A heavy chain and a light chain against the Actinomycetota oxoglutarate dehydrogenase inhibitor

The most distinctive feature of this site was an exposed leucine, part of a greasy patch on the strands of a surface otherwise rich in charge. The target was the oxoglutarate dehydrogenase inhibitor from Actinomycetota, and the binder was an antibody Fv. Structures and outcomes alike were computed, not measured: a prediction model's score for the interface, not an assay, settled every verdict.

Target: MSENSGNSGSLDPQVETTSVFRADLLKEMESSAGSDASATSADNLPAGAGLLVVKRGPNAGARFLLDQETTSAGRHPESDIFLDDVTVSRRHAEFRRTEDGGYEVVDVGSLNGTYVNREPRNSQVLTTGDEIQIGKFRLVFLASPNN
Starting design, heavy chain then light chain: VH: DVQLQESGPSLVKPSQTLSLTCSVTGDSVSEDSWSWIRKFPGNRLEYMGYVTLLGIKLYNPSLKSRISITRDTSKNQYYLDLNSVTTEDTATYYCANLAGTYWGQGTLVTVSA VL: DIVLTQSPATLSVTPGNSVSLSCRASQSVGKQLHWYQQKSHESPRLLIKAASSLQSGIPSRFSGSGSGTDFTLSINSVETEDFGMYFCQQSQGFSRTFGGGTKLEIK

This is the structural model for those sequences.
Amino acid sequence: MSENSGNSGSLDPQVETTSVFRADLLKEMESSAGSDASATSADNLPAGAGLLVVKRGPNAGARFLLDQETTSAGRHPESDIFLDDVTVSRRHAEFRRTEDGGYEVVDVGSLNGTYVNREPRNSQVLTTGDEIQIGKFRLVFLASPNN
Amino acid sequence: DVQLQESGPSLVKPSQTLSLTCSVTGDSVSEDSWSWIRKFPGNRLEYMGYVTLLGIKLYNPSLKSRISITRDTSKNQYYLDLNSVTTEDTATYYCANLAGTYWGQGTLVTVSA
Amino acid sequence: DIVLTQSPATLSVTPGNSVSLSCRASQSVGKQLHWYQQKSHESPRLLIKAASSLQSGIPSRFSGSGSGTDFTLSINSVETEDFGMYFCQQSQGFSRTFGGGTKLEIK
Repeated sequence: MSENSGNSGSLDPQVETTSVFRADLLKEMESSAGSDASATSADNLPAGAGLLVVKRGPNAGARFLLDQETTSAGRHPESDIFLDDVTVSRRHAEFRRTEDGGYEVVDVGSLNGTYVNREPRNSQVLTTGDEIQIGKFRLVFLASPNN
Repeated sequence: DVQLQESGPSLVKPSQTLSLTCSVTGDSVSEDSWSWIRKFPGNRLEYMGYVTLLGIKLYNPSLKSRISITRDTSKNQYYLDLNSVTTEDTATYYCANLAGTYWGQGTLVTVSA
Repeated sequence: DIVLTQSPATLSVTPGNSVSLSCRASQSVGKQLHWYQQKSHESPRLLIKAASSLQSGIPSRFSGSGSGTDFTLSINSVETEDFGMYFCQQSQGFSRTFGGGTKLEIK
């Protein structure tokens, strides 16, 4: 079971970007999405988790869970967040858990840079509502309310 | 280029509902998170509440029984409704995105009999 | 509620001198503390995000530091365009509150 049906809003088949979720989390999100779409959002996230929502680019509406100490993002097929576009470096950025239970984004040597709220950043502690741009992908961060 | 503009009445009578509109251009209301903030006479700011792009609404506890923030994606607008106003609700009201990088110019609302 | 206490309430300074503005939180907010400037008849303007991240277009004479409960906004060599109100704002969890502000005025 690998399909992200509960988390995908729409997919553009001409852009081969996929949303990848871990199997245990996918089952949790599918059960929540079936009864209340707003209830499957940041309100239902475990403590210390975060959510990235694709606002613009391929797969707008797709969601990525942040629940690990480090979550990689890039065009490399082994990236935790696989962003399949030439504007994304193979190893582009990492989302790292902070000491206070939130997340920061860290650019790990990308060609095009990583932007937070349209500012180029080597690293940035994230706050709910922040927009992260990686290549042509624009993502919005939502923190867990259960921190 | 993202721009926000508040609109609505400049004068509201006590006990009525204050209703404001924020019109957004240059971005879609559905693709960001949006807030209302007000500035009282005497230069005190109050964060009133916000709605995330997923539709989650968070309100200042001091206002939670009176406030509603809603969106209309077809008009690319979001709204503030504040019920049962008193003279203490006289303030300049601002719309802004949640990240605080875009702000409207503000609109003064006076609550007076 | 997380209360943010700003001090001093008013700070008079001669242009060219450096100043520091204090914001103290009633409980830890980690790095979730932001600084805004508001000049007369203008909307608030984000200066510093997450304690220390300077926003694009903000002069490098502005800097921020701190974490947890104690935060400082520093202005090195104050210029005449810097006079106005300064507010801290926290975003710990889903909570958002402003401090009471510091008025920076010409001495």

Residues are numbered sequentially along each chain. The exposed leucine was target L142, with target V53 and V140 beside it. In the starting model, heavy-chain T52, L53 and L54 covered this patch, while heavy-chain D27 and E31 faced target K55 and R56. The light chain lay over target E119 to D130, largely through polar contacts. Each step below was compared with the running best, at first the starting design.

Step 1 combined the heavy-chain swaps E31L, T52S and I56Y with light-chain F94L, and the result was far less likely to bind, by the model. E31 had paired with target R56, T52 had touched L142, I56 had touched S41, and light-chain F94 had rested on P145. The variant gave no trustworthy pose, so its contacts explain nothing, though losing the negative charge of E31 beside two basic residues may have hurt. The starting design stayed.

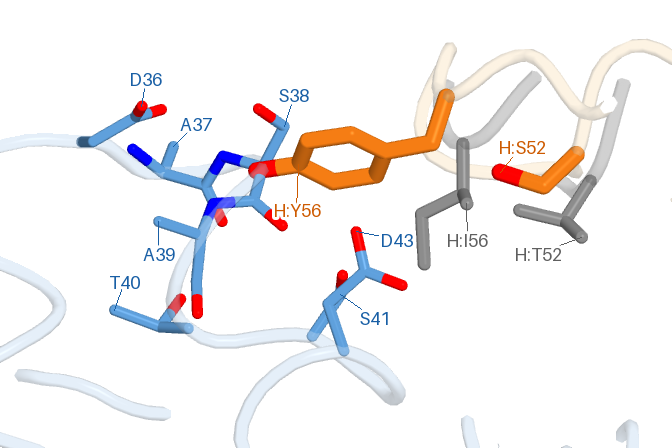
Heavy-chain I56Y and T52S laid onto the earlier pose, old side chains gray, new ones orange, and target residues including S38, A39 and S41 blue. Throughout, dashed lines are the polar contacts of just the one model drawn; the text goes by what most predictions agree on, which may be fewer bonds.

Step 2 paired heavy-chain K57T with light-chain F94K, and was predicted to be helpful; both swaps were carried forward. Residue 57 had no steady contact before or after, and K94 only grazed P145, where F94 had packed. Elsewhere, heavy-chain I56 now met target A39 and light-chain Q55 gained a hydrogen bond to E119. These small changes do not fully explain the gain.

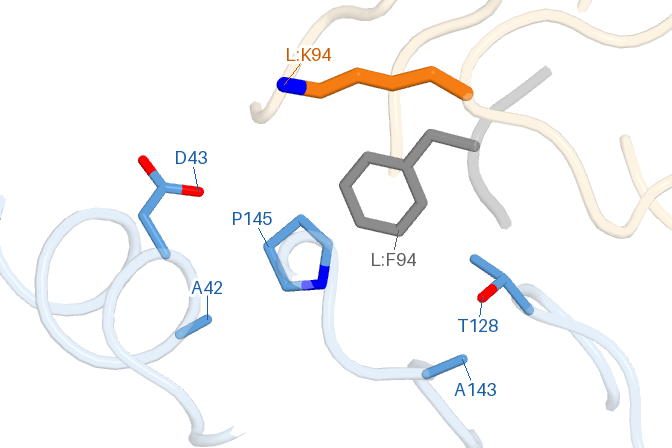
Light-chain F94K, with target residues including D43 and P145.

Step 3 joined heavy-chain L53F to light-chain Q55M and R96F, and was inferior by the score. F53 kept V140 and gained V53 but lost L142. M55 lost the hydrogen bonds Q55 had made to E119 and R121, and F96 lost the one R96 had made to the backbone of T128. The likely reason is that two nonpolar side chains could not replace those polar contacts. The running best was unchanged.

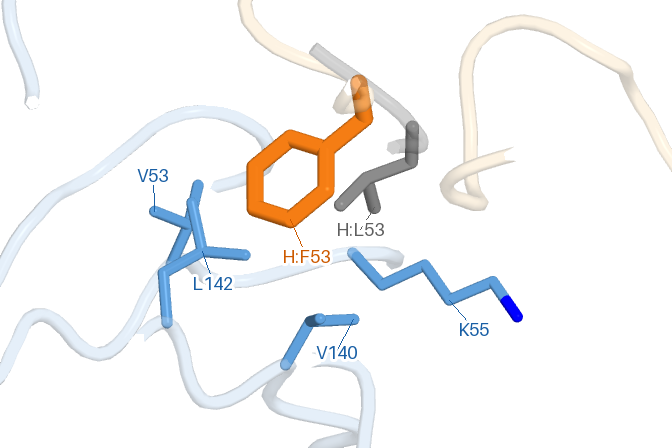
Heavy-chain L53F, with target V53, K55, V140 and L142.

Step 4 put heavy-chain I56W together with light-chain S53T, a pair predicted to destabilize the complex strongly. I56 had packed on A39, and S53 had hydrogen-bonded to Q124. No reliable pose emerged, so the contacts cannot show which swap was at fault, and neither was kept.

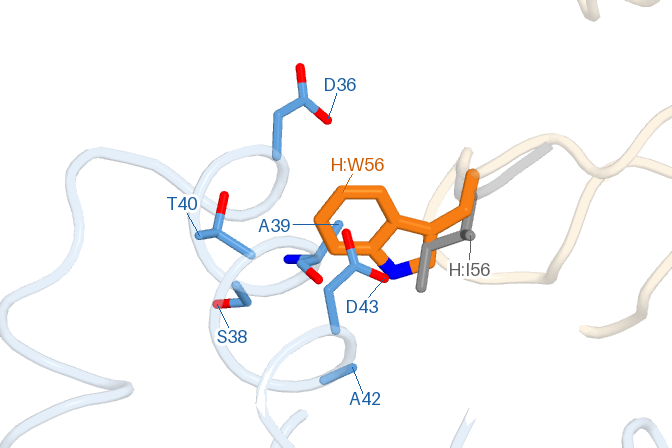
Heavy-chain I56W laid onto the earlier pose, with target residues including S38, A39 and A42.

Step 5 brought in heavy-chain A99F with light-chain S53E and R96W, and was far less likely to bind, by the model. Individually the new residues found partners: F99 packed on T127, E53 formed a salt bridge with R121 and kept its hydrogen bond to Q124, and W96 packed on T128. Yet the whole pose shifted, and heavy-chain T52 and L54 both lost L142. Perhaps the new contacts could not repay that loss of greasy packing. All three swaps were dropped.

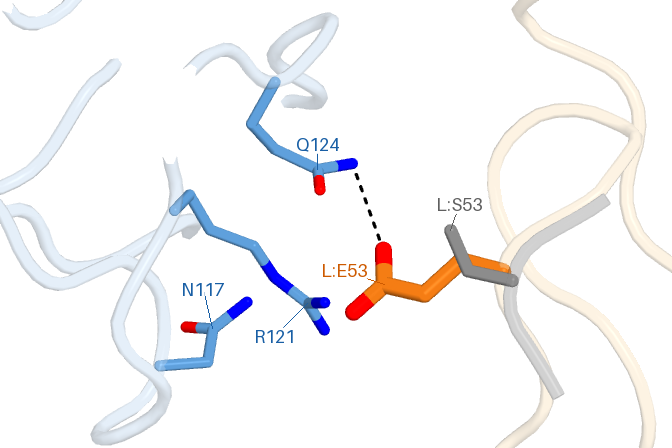
Light-chain S53E, with the old binder laid onto the new pose and target N117, R121 and Q124 drawn.

Step 6 tried heavy-chain L53F again, now with heavy-chain A99P and light-chain R96F, and was predicted to be harmful. F53 touched V53, K55 and V140 but not L142, and heavy-chain L54 lost L142 too. P99 gained packing on N117, whereas F96 again gave up the hydrogen bond to T128. Weaker cover of L142 may have contributed, as in step 3, but R96F was present both times. The running best stood.

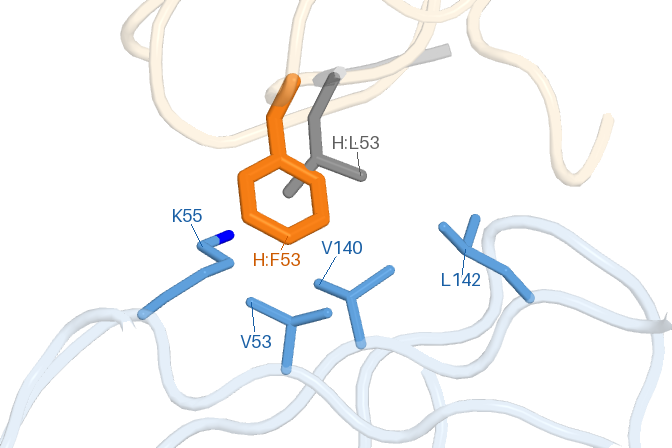
Heavy-chain L53F, with target V53, K55, V140 and L142.

Step 7 made two light-chain swaps, K49R and L54A, and came out inferior by the score. R49 kept the salt bridge with D130 but lost contact with Q124 and T127. A54 still hydrogen-bonded to R121, since the residue's backbone makes that bond. Light-chain Q55 lost E119 and R121, and A50 lost V125. Keeping the positive charge at 49 was apparently not enough to hold the neighboring contacts. Neither swap was retained.

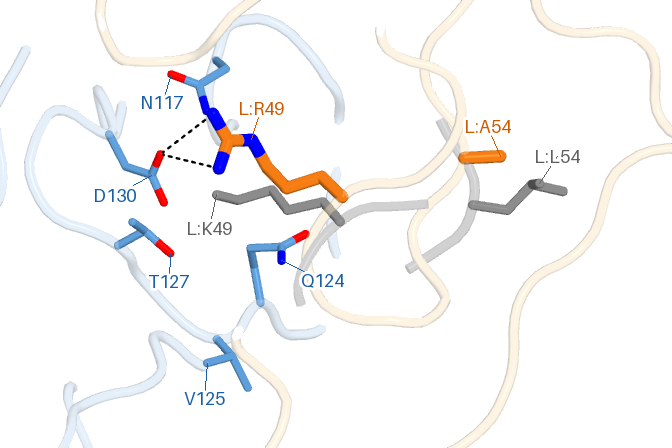
Light-chain K49R and L54A, with target residues including Q124, T127 and D130.

Step 8 united heavy-chain I56W, A99P and T101Q with light-chain R96W, and this set was superior by the score, becoming the new running best. W56 packed on S41, A42, L45, L51 and L142, far more than I56 had reached. P99 touched N117 and G129, Q101 touched N117, and W96 traded the hydrogen bond for packing on T127 and T128. The broad aromatic surface of W56 probably helped, but I56W, A99P and R96W had each been in losing sets, so the combination earns the credit.

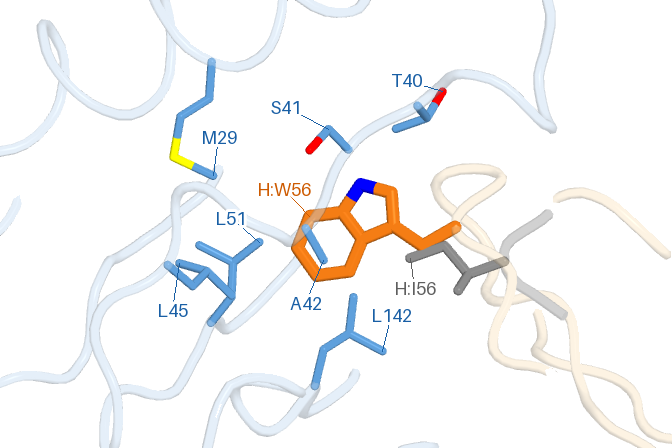
Heavy-chain I56W, with target residues including S41, A42, L51 and L142.

Step 9 changed heavy-chain D32L and W56N and light-chain S91Y, and was predicted to destabilize the complex severely. D32 had no steady contact, and S91 only brushed T127, but W56 had been spread across the L51 and L142 region. Small, polar asparagine would be a poor substitute there, although no dependable pose remained to confirm it. The running best was left alone.

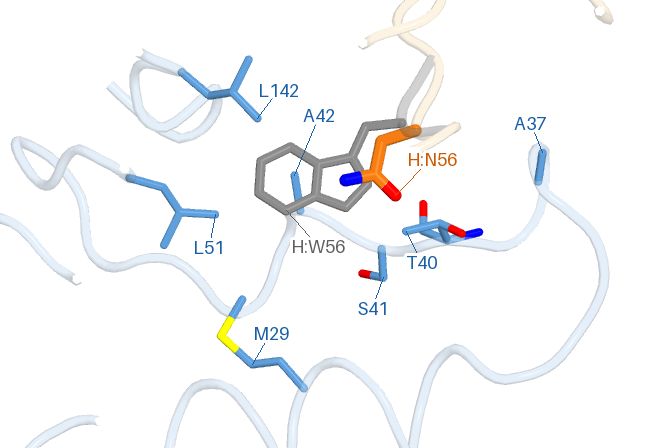
Heavy-chain W56N laid onto the earlier pose, with target residues including S41, A42, L51 and L142.

Step 10 set heavy-chain G55R beside light-chain L54Y, and was predicted to be harmless, with no real change. R55 only grazed D36 and A39, and Y54 kept the backbone hydrogen bond to R121. Little contact changed, which fits the neutral verdict; neither swap was carried forward.

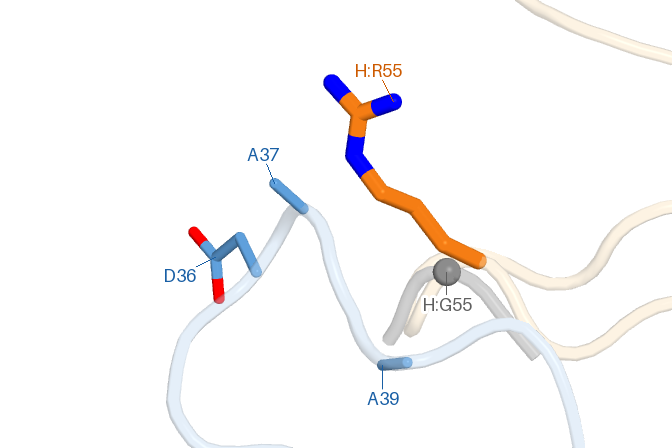
Heavy-chain G55R, with target D36, A37 and A39.

Step 11 gathered heavy-chain Y50M and G55Q with light-chain G30R and S56G, and was less likely to bind, by the model. R30 did gain packing on D100 and G101 and a hydrogen bond to the backbone of G101. But G56 lost its hydrogen bond to E119, M50 merely grazed T128, and the pose shifted, costing heavy-chain L98 its contacts with T128 and G129. One new anchor seemingly did not offset these losses, and the set was rejected.

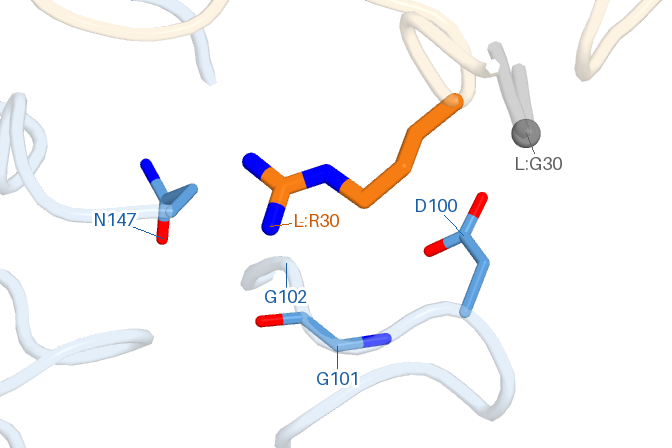
Light-chain G30R, with target D100, G101, G102 and N147.

Step 12 altered heavy-chain W56Y and P99T and light-chain S28R and W96H, and was far inferior by the score. Three of the replaced residues had been in contact: W56 with the L51 and L142 region, P99 with N117 and G129, and W96 with T127 and T128. Both aromatic sites received smaller, more polar rings, a plausible cause, but with no credible pose the contacts cannot test it. The running best remained.

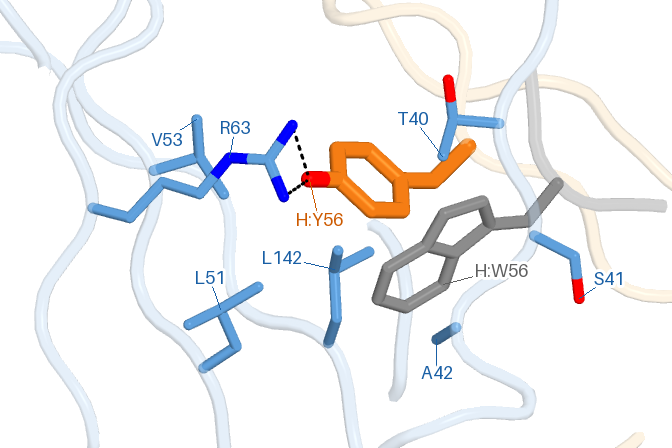
Heavy-chain W56Y, with target residues including S41, A42, L51 and L142.

Step 13 introduced heavy-chain Y102K with light-chain K49G and S53T, and was predicted to be helpful, so all three swaps were adopted. G49 gave up the salt bridge with D130, T53 packed on Q124 instead of hydrogen-bonding to it, and K102 had no steady contact. Meanwhile, light-chain H34 reached T127 and A50 regained V125, while heavy-chain Y50 lost T128. The contacts cut both ways and do not settle the cause.

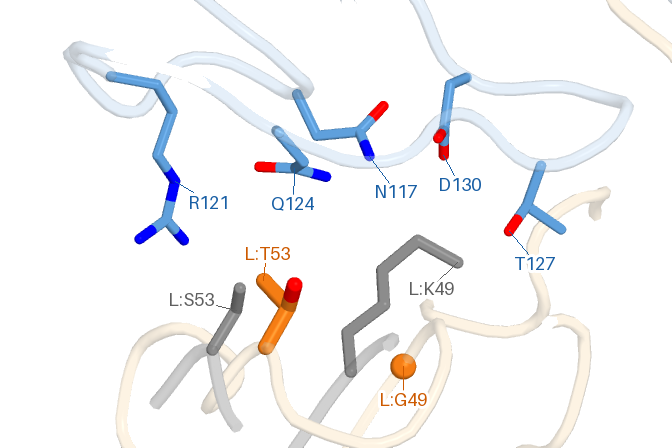
Light-chain S53T and K49G, with target residues including Q124, T127 and D130.

Step 14 swapped heavy-chain Q101T and light-chain H34T, and was predicted to be harmful. T101 lost N117 and T34 lost T127, probably because threonine is shorter than either original residue. T53 regained a hydrogen bond to Q124 and K94 packed on P145, without rescuing the score. Neither swap was kept.

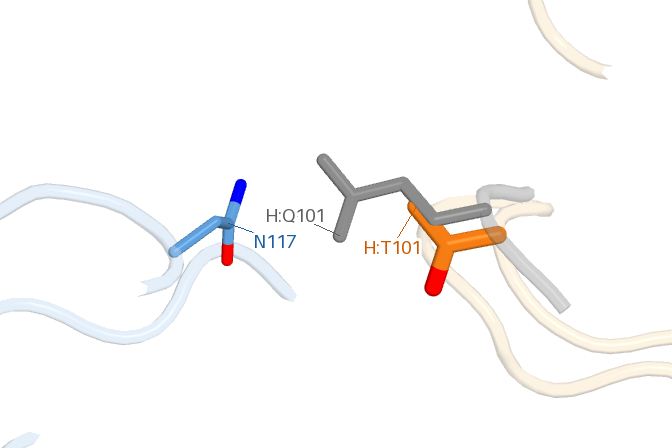
Heavy-chain Q101T, with target N117.

The overall best was therefore the design from step 13, carrying the swaps of steps 2, 8 and 13. It was far more likely to bind than the starting design, by the model.

Final design: VH: DVQLQESGPSLVKPSQTLSLTCSVTGDSVSEDSWSWIRKFPGNRLEYMGYVTLLGWTLYNPSLKSRISITRDTSKNQYYLDLNSVTTEDTATYYCANLPGQKWGQGTLVTVSA VL: DIVLTQSPATLSVTPGNSVSLSCRASQSVGKQLHWYQQKSHESPRLLIGAASTLQSGIPSRFSGSGSGTDFTLSINSVETEDFGMYFCQQSQGKSWTFGGGTKLEIK

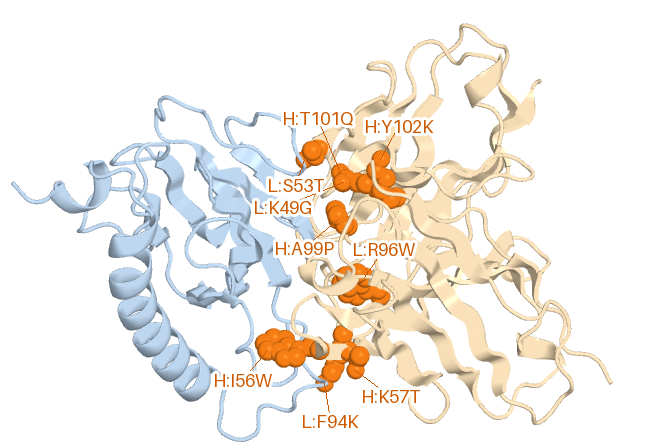
The whole final complex, target pale blue and binder pale orange, with side chains that differ from the start as orange spheres.

The predictions favored a binder that covers the greasy patch and answers the charges around it. Heavy-chain L53 and L54 supplied compact nonpolar contact with V53 and L142; phenylalanine at 53 lost twice, though always with R96F. At heavy-chain 56, tryptophan was favored in the right company, while tyrosine and asparagine appeared only in failing sets. Heavy-chain E31 and D32 suited R56 and K55, and their acidic character looks worth keeping. At heavy-chain 99 and 101, proline and glutamine served the final design. On the light chain, Q32 hydrogen-bonded to T127 and the backbone of L126, H34 packed on T127, S56 held E119, and K94 formed a salt bridge with D43. W96 packed on T128, but only some sets containing it succeeded. The predictions advise against trading away polar partners or L142 contacts for isolated new ones, and against judging a swap from a single combination: I56W and S53T failed together in step 4, yet both belong to the final design.